A nanobody against an archaeal DUF59 domain-containing protein

The target sequence is: MPASGMADRRLDKIRRRVATALSSWNDPHGHGPVTKTGALKGVDVDSNGEVKIAFTPSRPHCPCCLLDLAKMRKTLLQQKRVESVHIEVIGVLESSRWTKVINQ

The starting nanobody (VHH) sequence is: EVQLQASGGGLVQAGGSLRLSCAASGSVVIFGTKAWYRQSPGKERELVAKSTFRGTKYADSVKGRFTISNDAAKNTVDLQMNSLKPEDTAVYYCNALALVVDGGGKAWEDVWGQGTQVTVSS

Predicted structure:
Amino acid sequence: MPASGMADRRLDKIRRRVATALSSWNDPHGHGPVTKTGALKGVDVDSNGEVKIAFTPSRPHCPCCLLDLAKMRKTLLQQKRVESVHIEVIGVLESSRWTKVINQ
Amino acid sequence: EVQLQASGGGLVQAGGSLRLSCAASGSVVIFGTKAWYRQSPGKERELVAKSTFRGTKYADSVKGRFTISNDAAKNTVDLQMNSLKPEDTAVYYCNALALVVDGGGKAWEDVWGQGTQVTVSS
């Protein structure tokens, strides 16, 4: 469905802000940007500023990965026109618990 | 550099079933919305099914007959087509909105697969 010209431009700006923030976000264990390590599995942004992320932490039992994702969520929420951020943790033991804790 | 590959098309009799599959290949790709479109001869390309983390949406003409399934971990999206009708005859295309981070660019790209032909005979 084509969006109106104003809605398209707003969505494009949100997408660019999210892309910039994620591309500069380094893995807490020294593996480089999360956009290049394979940990970031998916990103969806809608015109309402709702951001959804699928993420596989690099070290599934490390509390620093949990804290880092919570910081990532808060950093994304600070971006202009971003109204909500949900990070879905996938592909690790206790994924549901991780997801619940990070998104509080 | 990002390539989508659609497969699973073919010839089937009315009432039959087919399963289409779409997989990504190439360099590191971060997917958002994934979708299937189709184009019949003489008609505009139309959305068939769309999958996001928020859920799925279907064209009215396929509701109850087609099912999209999305696996974010494997970056695949499938379309199960049941109770096929001759009017479902079309080239089916998979599509994704992807975040591509190569070179100096940080850009969202609308990525398409090559089509797969579905022909439903009466």

The site on this DUF59 protein combines a helix running through Arg15, Ala19 and Ser23, strands carrying Gly42 to Asp44 and Lys52 to Ala54, and loop residues Thr35 and Leu40. At the start, the binder's CDR3 lies mainly along the helix, CDR2 covers the strands, and CDR1 spans loop and strand. Numbering is sequential along each chain, not by an antibody scheme.

Every structure and binding effect here, however believable, is computed rather than measured. Each candidate carries substitutions in the binder and is compared with the reference, the best design so far. Only an improvement replaces the reference.

Q: Does p.Phe53Tyr favour binding or disfavour it?

A: It is predicted to disfavour it. In CDR2, Phe53 rests on the target's Gly42, Val43, Asp44, Lys52 and Ala54. The added hydroxyl may fit poorly in this arrangement, but the candidate has no dependable pose in which to check.

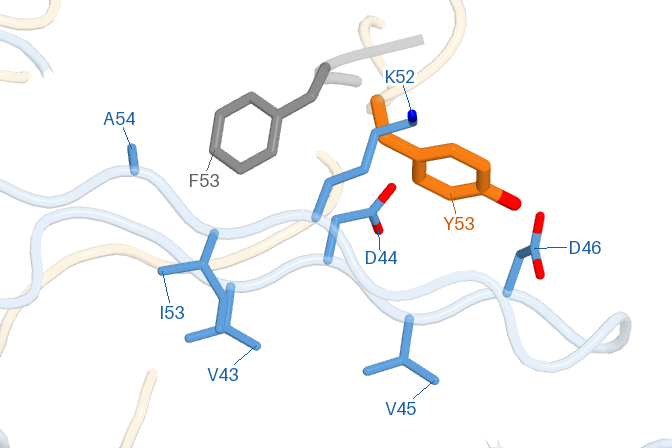
The p.Phe53Tyr variant is laid onto the earlier pose near target Val43, Asp44 and Lys52, with the old side chain gray, the new one orange and target residues blue. Each close-up shows one of several predicted models, with close polar atoms joined by dashes; only those that persist from model to model count as bonds in the text.

Q: After p.Ile30Leu and p.Phe31Pro, does the binder bind more or less avidly?

A: Less avidly, the model suggests. In CDR1, Ile30 touches target Thr35, Leu40 and Gly42, while Phe31 makes a backbone-to-backbone hydrogen bond with target Val43. Proline lacks an amide hydrogen and could upset that pairing, though the new placement is uncertain and either substitution may be responsible.

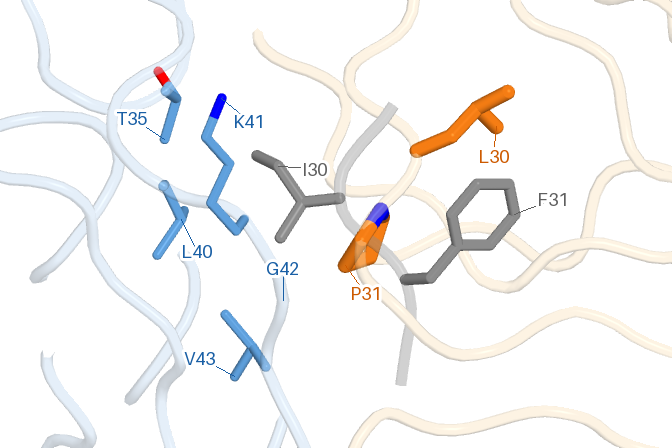
Substitutions p.Ile30Leu and p.Phe31Pro appear with target Thr35, Leu40, Gly42 and Val43.

Q: If p.Ile30Pro, p.Phe31Gly and p.Phe53Leu are made, does binding suffer?

A: Yes, it is expected to suffer, and no clear pose emerges. Proline restricts the CDR1 backbone, glycine loosens it, and leucine removes the CDR2 ring from the target's strands. Their effects cannot be separated.

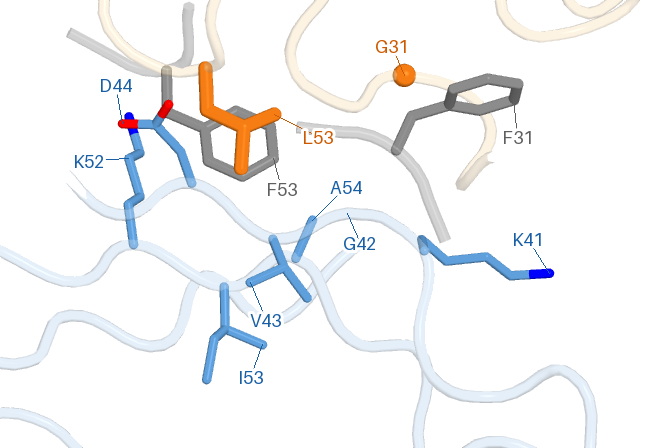
Substitutions p.Phe53Leu and p.Phe31Gly appear with target Gly42, Val43, Asp44 and Lys52.

Q: Does p.Ile30Tyr raise, lower or preserve binding?

A: It lowers predicted binding. A large phenolic ring may not suit the space isoleucine occupies against target Thr35, Leu40 and Gly42, although the model offers no reliable placement to confirm this.

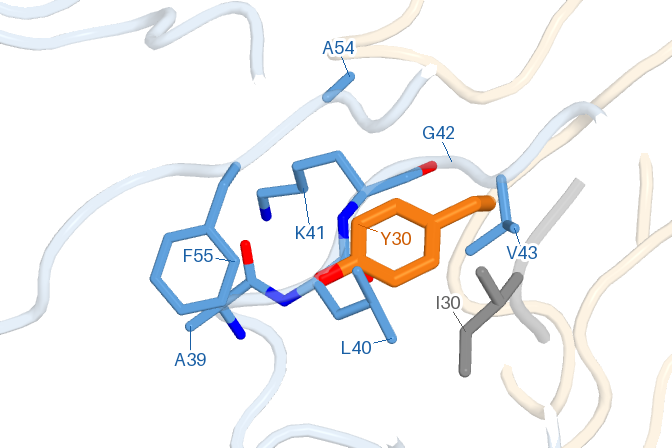
The p.Ile30Tyr variant is laid onto the earlier pose near target Leu40, Lys41 and Gly42.

Q: Do p.Gly105Asp, p.Lys106Val and p.Trp108Phe reduce binding?

A: No, they increase it in the model, and this candidate becomes the reference. In CDR3, Phe108 gives up tryptophan's hydrogen bond to the backbone of target Arg15, but keeps touching Arg15 and Val43 and adds Val18, Ala19 and Leu22. Val106 meets target Ala19 and Thr20, where lysine met Thr20 and Ser23. Position 105 has no lasting contact before or after.

Better nonpolar packing on the helix is a plausible explanation, though no substitution is isolated. The binder also shifts, and its Arg54 loses salt bridges to target Asp46 and Glu50.

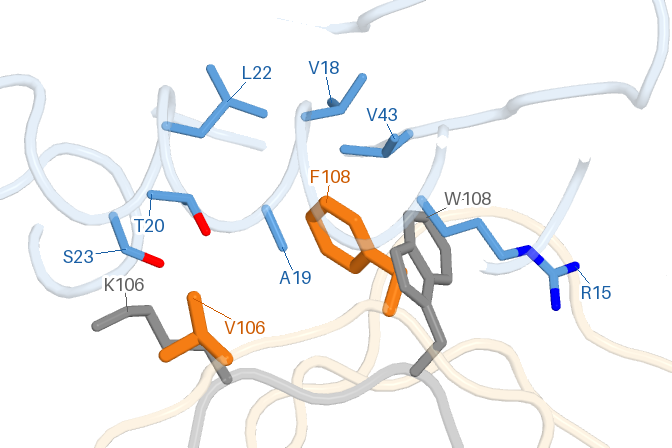
Substitutions p.Trp108Phe and p.Lys106Val appear with target Arg15, Val18, Ala19, Thr20 and Leu22.

Q: Does the p.Val106Met candidate retain, exceed or fall short of the reference's binding?

A: It is predicted to fall short. Compact valine sits against target Ala19 and Thr20, and the longer, more flexible methionine may settle there less well. Its own position is unresolved.

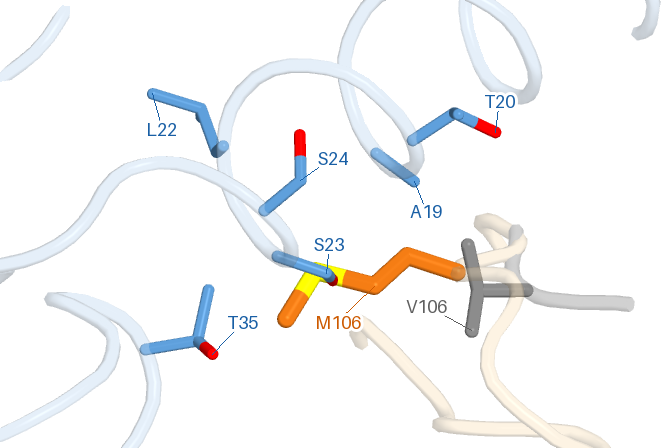
The p.Val106Met variant is laid onto the earlier pose near target Ala19, Thr20 and Ser23.

Q: Does p.Arg54Phe favour binding or disfavour it?

A: It strongly favours modelled binding, giving a new reference. Without its acidic partners, the binder's Arg54 lies beside target Lys52, positive against positive. Phenylalanine removes that charge and spreads over target Asp44, Val45, Asp46, Glu50, Val51 and Lys52. Relieved repulsion and broader packing probably both help. As the binder repositions, its Ile30 gains contact with target Leu40 and Gly42, and its Thr33 hydrogen-bonds to target Asp44.

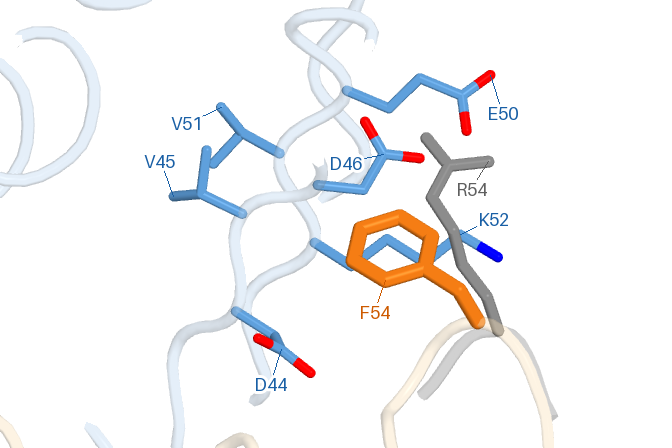
Substitution p.Arg54Phe appears with target Asp44, Asp46, Glu50 and Lys52, the old binder laid onto the new pose.

Q: After p.Gly32Ser and p.Ala107Asp, does the binder bind more or less avidly?

A: More avidly, by prediction, so both enter the reference. In CDR1, Gly32 only grazes the target, whereas serine hydrogen-bonds to the backbone of target Val43. In CDR3, Asp107 forms a salt bridge with target Arg16 where alanine had no stable partner. Either could help.

The pose moves again. The binder's Val29 reaches target Thr35, its Ile30 and Phe53 reach Lys41, Phe53 leaves Gly42 and Val43, and Thr33 loses its hydrogen bond.

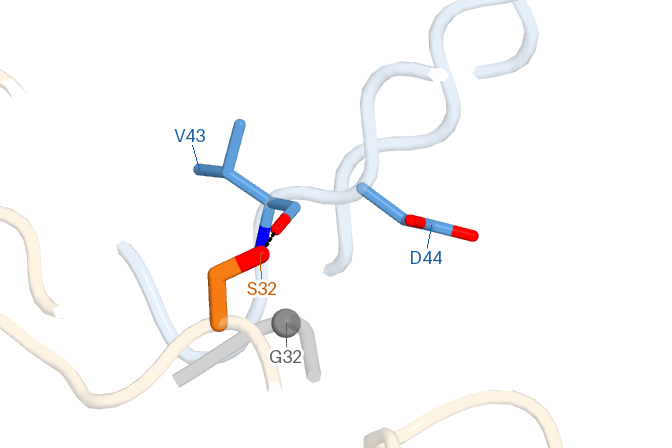
Substitution p.Gly32Ser appears with target Val43 and Asp44.

Q: If p.Asp110Tyr is made, does binding suffer?

A: No, predicted binding holds about steady, and the reference keeps aspartate. Tyrosine gives this previously unengaged CDR3 position a hydrogen bond to target Arg15, perhaps one that merely replaces a bond to water.

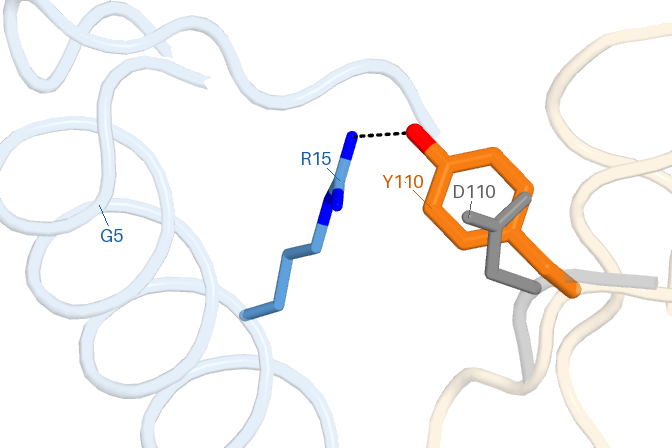
Substitution p.Asp110Tyr appears with target Gly5 and Arg15.

Q: Do p.Phe53Tyr and p.Val101Asp raise, lower or preserve binding?

A: They raise computed binding, and both are carried forward. Asp101 in CDR3 pairs with target Lys36, where valine had no persistent contact. Tyr53 touches target Lys41, Ala54 and Ile90, just as phenylalanine did. The binder's framework Arg45 also meets target Met1, and its Asp107 now also lies against Arg16.

The new salt bridge is the likelier contributor, though the pair is not separated. Tyrosine, unfavourable earlier, now comes in different surroundings, which may be why it is accommodated.

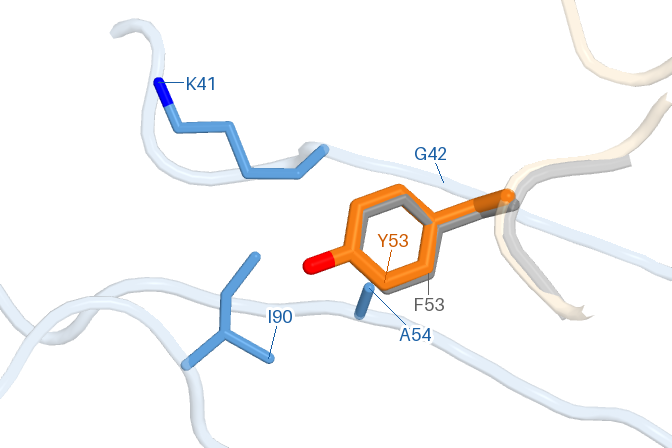
Substitution p.Phe53Tyr appears with target Lys41, Gly42, Ala54 and Ile90.

Q: Do p.Val29Pro, p.Leu97Ile and p.Asp105Thr reduce binding?

A: Yes, they reduce predicted binding sharply. Pro29 loses valine's contact with target Thr35, although the binder's Ile30 picks that residue up. Asp105 by now has a salt bridge to target Arg16, which neutral threonine cannot keep. Ile97 in CDR3 rests on target Arg15 as leucine does.

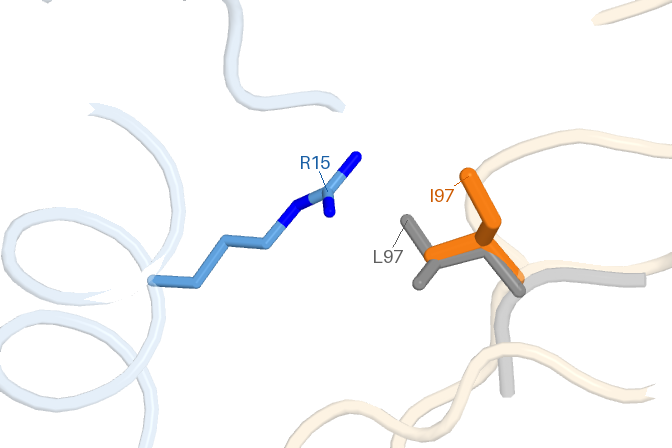
Substitution p.Leu97Ile appears with target Arg15.

Q: Does the candidate with p.Leu97Ile alone retain, exceed or fall short of the reference's binding?

A: It roughly retains it in the model, and leucine stays. Both isomers lie against target Arg15, and losing the contact between binder Arg45 and target Met1 has no evident cost. The previous drop therefore points to Pro29, Thr105 or the combination.

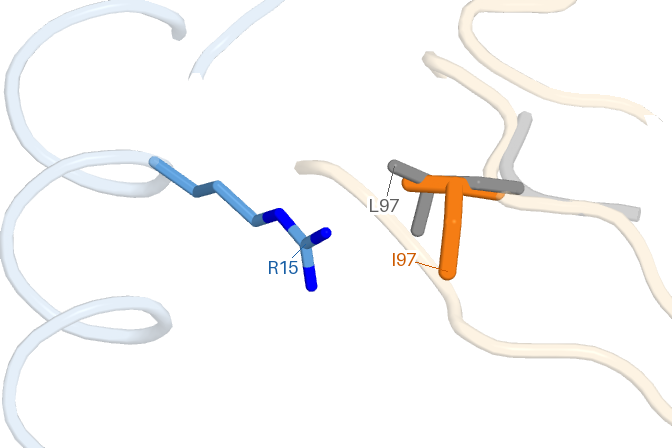
Substitution p.Leu97Ile appears with target Arg15.

Q: Do p.Ile30Val, p.Tyr53Ile and p.Asp107Glu favour binding or disfavour it?

A: They are expected to disfavour it. Val30 keeps isoleucine's contacts with target Lys41, Gly42 and Val43. However, Ile53 no longer reaches target Ile90, and Glu107, despite its charge, leaves target Arg16 and only brushes Ala19. The loss cannot be assigned to one substitution.

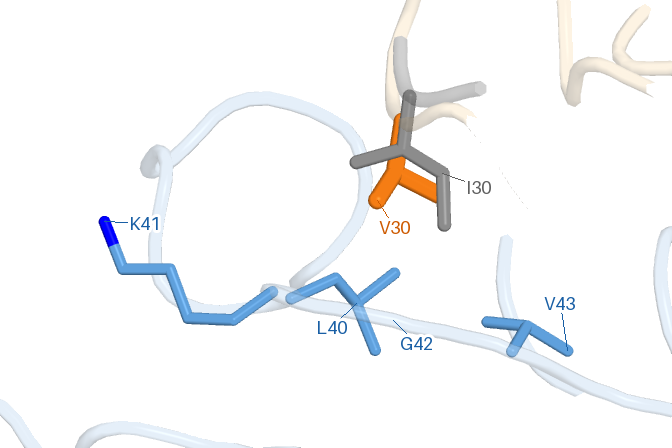
Substitution p.Ile30Val appears with target Leu40, Lys41, Gly42 and Val43.

Q: After p.Tyr53Phe, p.Asp105Asn and p.Phe108Ile, does the binder bind more or less avidly?

A: Much less avidly, according to the model. Phe53 and Ile108 keep their predecessors' partners and add target Gly42 and Val18 respectively. Asn105 resembles aspartate in shape but lacks the charge, and the salt bridge to target Arg16 disappears. Binder Val29 and Leu97 also leave target Thr35 and Arg15. Neutralising position 105 again accompanies a large drop, which is suggestive without being proof.

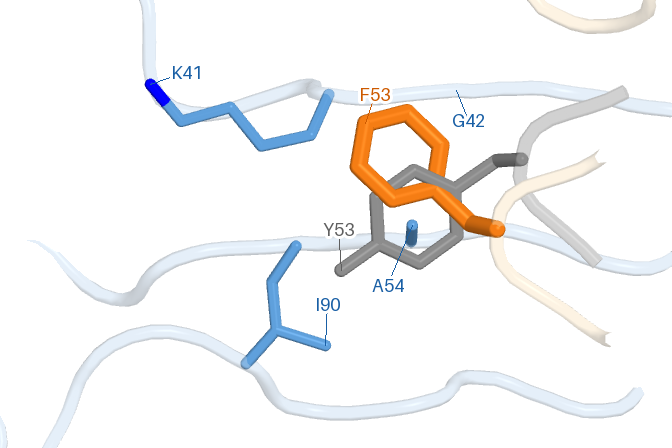
Substitution p.Tyr53Phe appears with target Lys41, Gly42, Ala54 and Ile90.

Q: If p.Asp101Val and p.Asp107Pro are made, does binding suffer?

A: Yes, predicted binding suffers badly. The salt bridges from these positions to target Lys36 and Arg16 vanish, and proline, which may also distort CDR3, just skims target Ser23. The binder shifts, and new contacts, including a salt bridge from its Lys50 to target Asp44, evidently do not compensate.

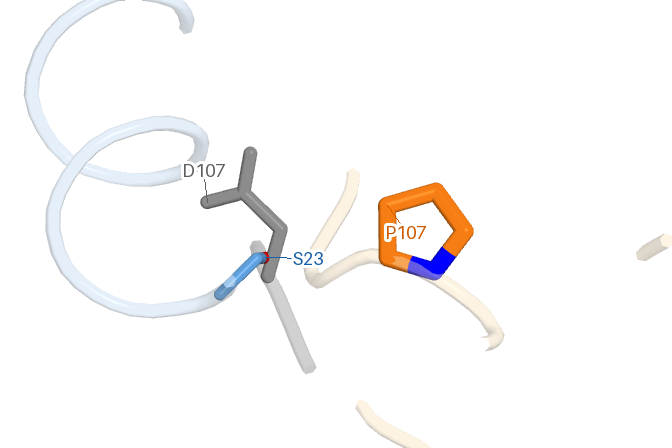
Substitution p.Asp107Pro appears with target Ser23, the old binder laid onto the new pose.

Q: Does p.Asp107Ala raise, lower or preserve binding?

A: It approximately preserves modelled binding, and the reference is unchanged. Alanine gives up the salt bridge and packing with target Arg16 and scarcely reaches Ala19. That bridge thus looks dispensable, perhaps because the binder's Asp105 also serves Arg16. Losing it is unlikely by itself to explain the Glu107 and Pro107 candidates.

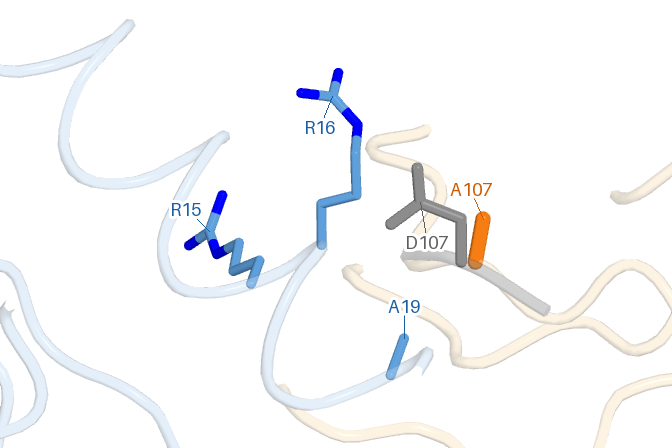
Substitution p.Asp107Ala appears with target Arg15, Arg16 and Ala19.

Q: Do p.Phe54Leu and p.Leu97Asp reduce binding?

A: Yes, the predicted reduction is large. The binder's Phe54 now covers target Asp44, Lys52, Ile53 and Ala54, whereas leucine hardly reaches Lys52. Neighbouring Tyr53 also leaves target Lys41 and Ile90. Asp97 trades packing on target Arg15 for a salt bridge to it, which does not rescue the candidate. Lost strand packing and the cost of stripping water from a new charge are both possible causes.

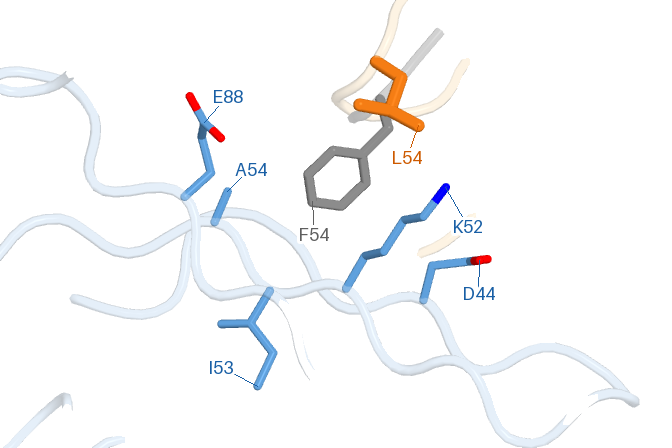
Substitution p.Phe54Leu appears with target Asp44, Lys52, Ile53 and Ala54.

Q: Does the p.Asp101Leu candidate retain, exceed or fall short of the reference's binding?

A: It falls short in the prediction. Leucine makes only glancing contact with target Lys36 and cannot pair with its charge, and the binder's Asp107 loses its packing on target Arg16. This single substitution supports a real role for the acid at 101.

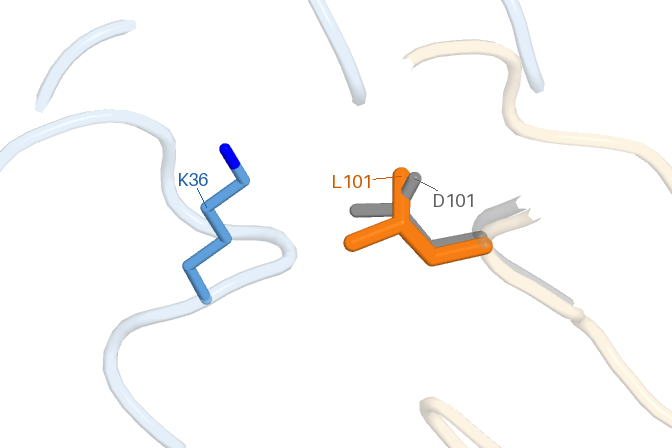
Substitution p.Asp101Leu appears with target Lys36.

Q: Do p.Phe54Pro and p.Leu99Ala favour binding or disfavour it?

A: They heavily disfavour computed binding, leaving no trustworthy pose. Proline removes the ring from the target's strands, and alanine shortens the CDR3 side chain resting on target Ala19. Both probably cost nonpolar packing, in unknown shares.

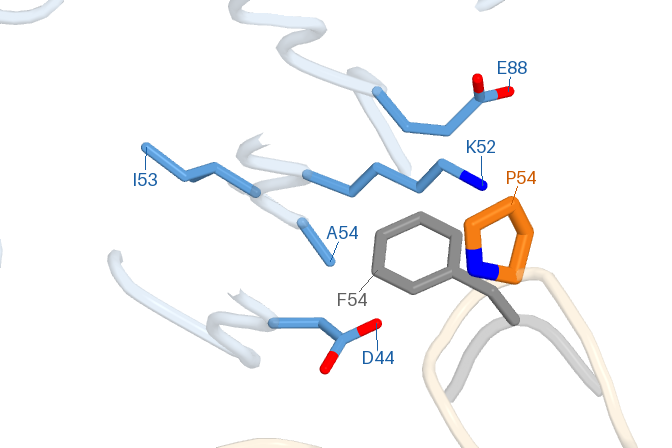
Substitution p.Phe54Pro appears with target Asp44, Lys52, Ile53 and Ala54.

The best design overall is the reference established by p.Phe53Tyr with p.Val101Asp. It also carries p.Gly32Ser, p.Arg54Phe, p.Gly105Asp, p.Lys106Val, p.Ala107Asp and p.Trp108Phe. Its interface is well defined in the model, and it is predicted to bind far better than the starting nanobody.

Its sequence is: EVQLQASGGGLVQAGGSLRLSCAASGSVVIFSTKAWYRQSPGKERELVAKSTYFGTKYADSVKGRFTISNDAAKNTVDLQMNSLKPEDTAVYYCNALALVDDGGDVDFEDVWGQGTQVTVSS

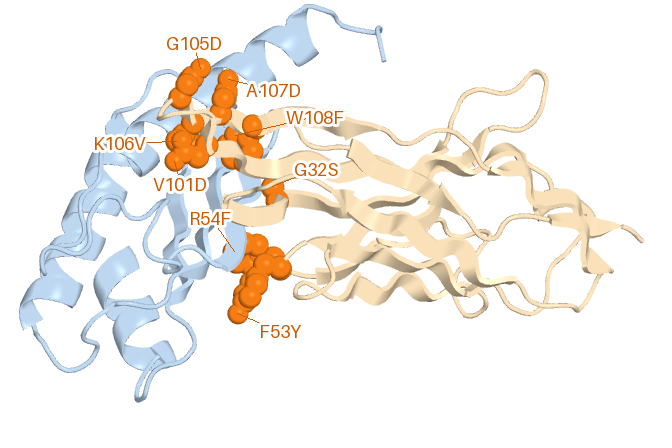
The whole final complex shows the target in pale blue and the binder in pale orange, with side chains that differ from the start as orange spheres.

For this target, the predictions favour aromatic rings on the strands, most clearly binder Phe54 over target Asp44 and Lys52, with Tyr53 beside it reaching target Lys41 and Ile90. Along the helix they favour nonpolar residues: leucine or isoleucine at binder position 97, compact Val106 and, on evidence from combined substitutions, Leu99 and Phe108. In CDR1, the favoured arrangement has Val29 on target Thr35, Ile30 along the strand and Ser32 bonded to the backbone of target Val43.

The predictions also favour acids facing the target's basic residues, with binder Asp101 at Lys36 and probably Asp105 at Arg16, while Asp107 is optional. They argue against a positive charge beside target Lys52, longer or bulkier residues at binder positions 30 and 106, and, tentatively, prolines in the contacting loops. An added hydrogen bond or salt bridge does not by itself guarantee better predicted binding.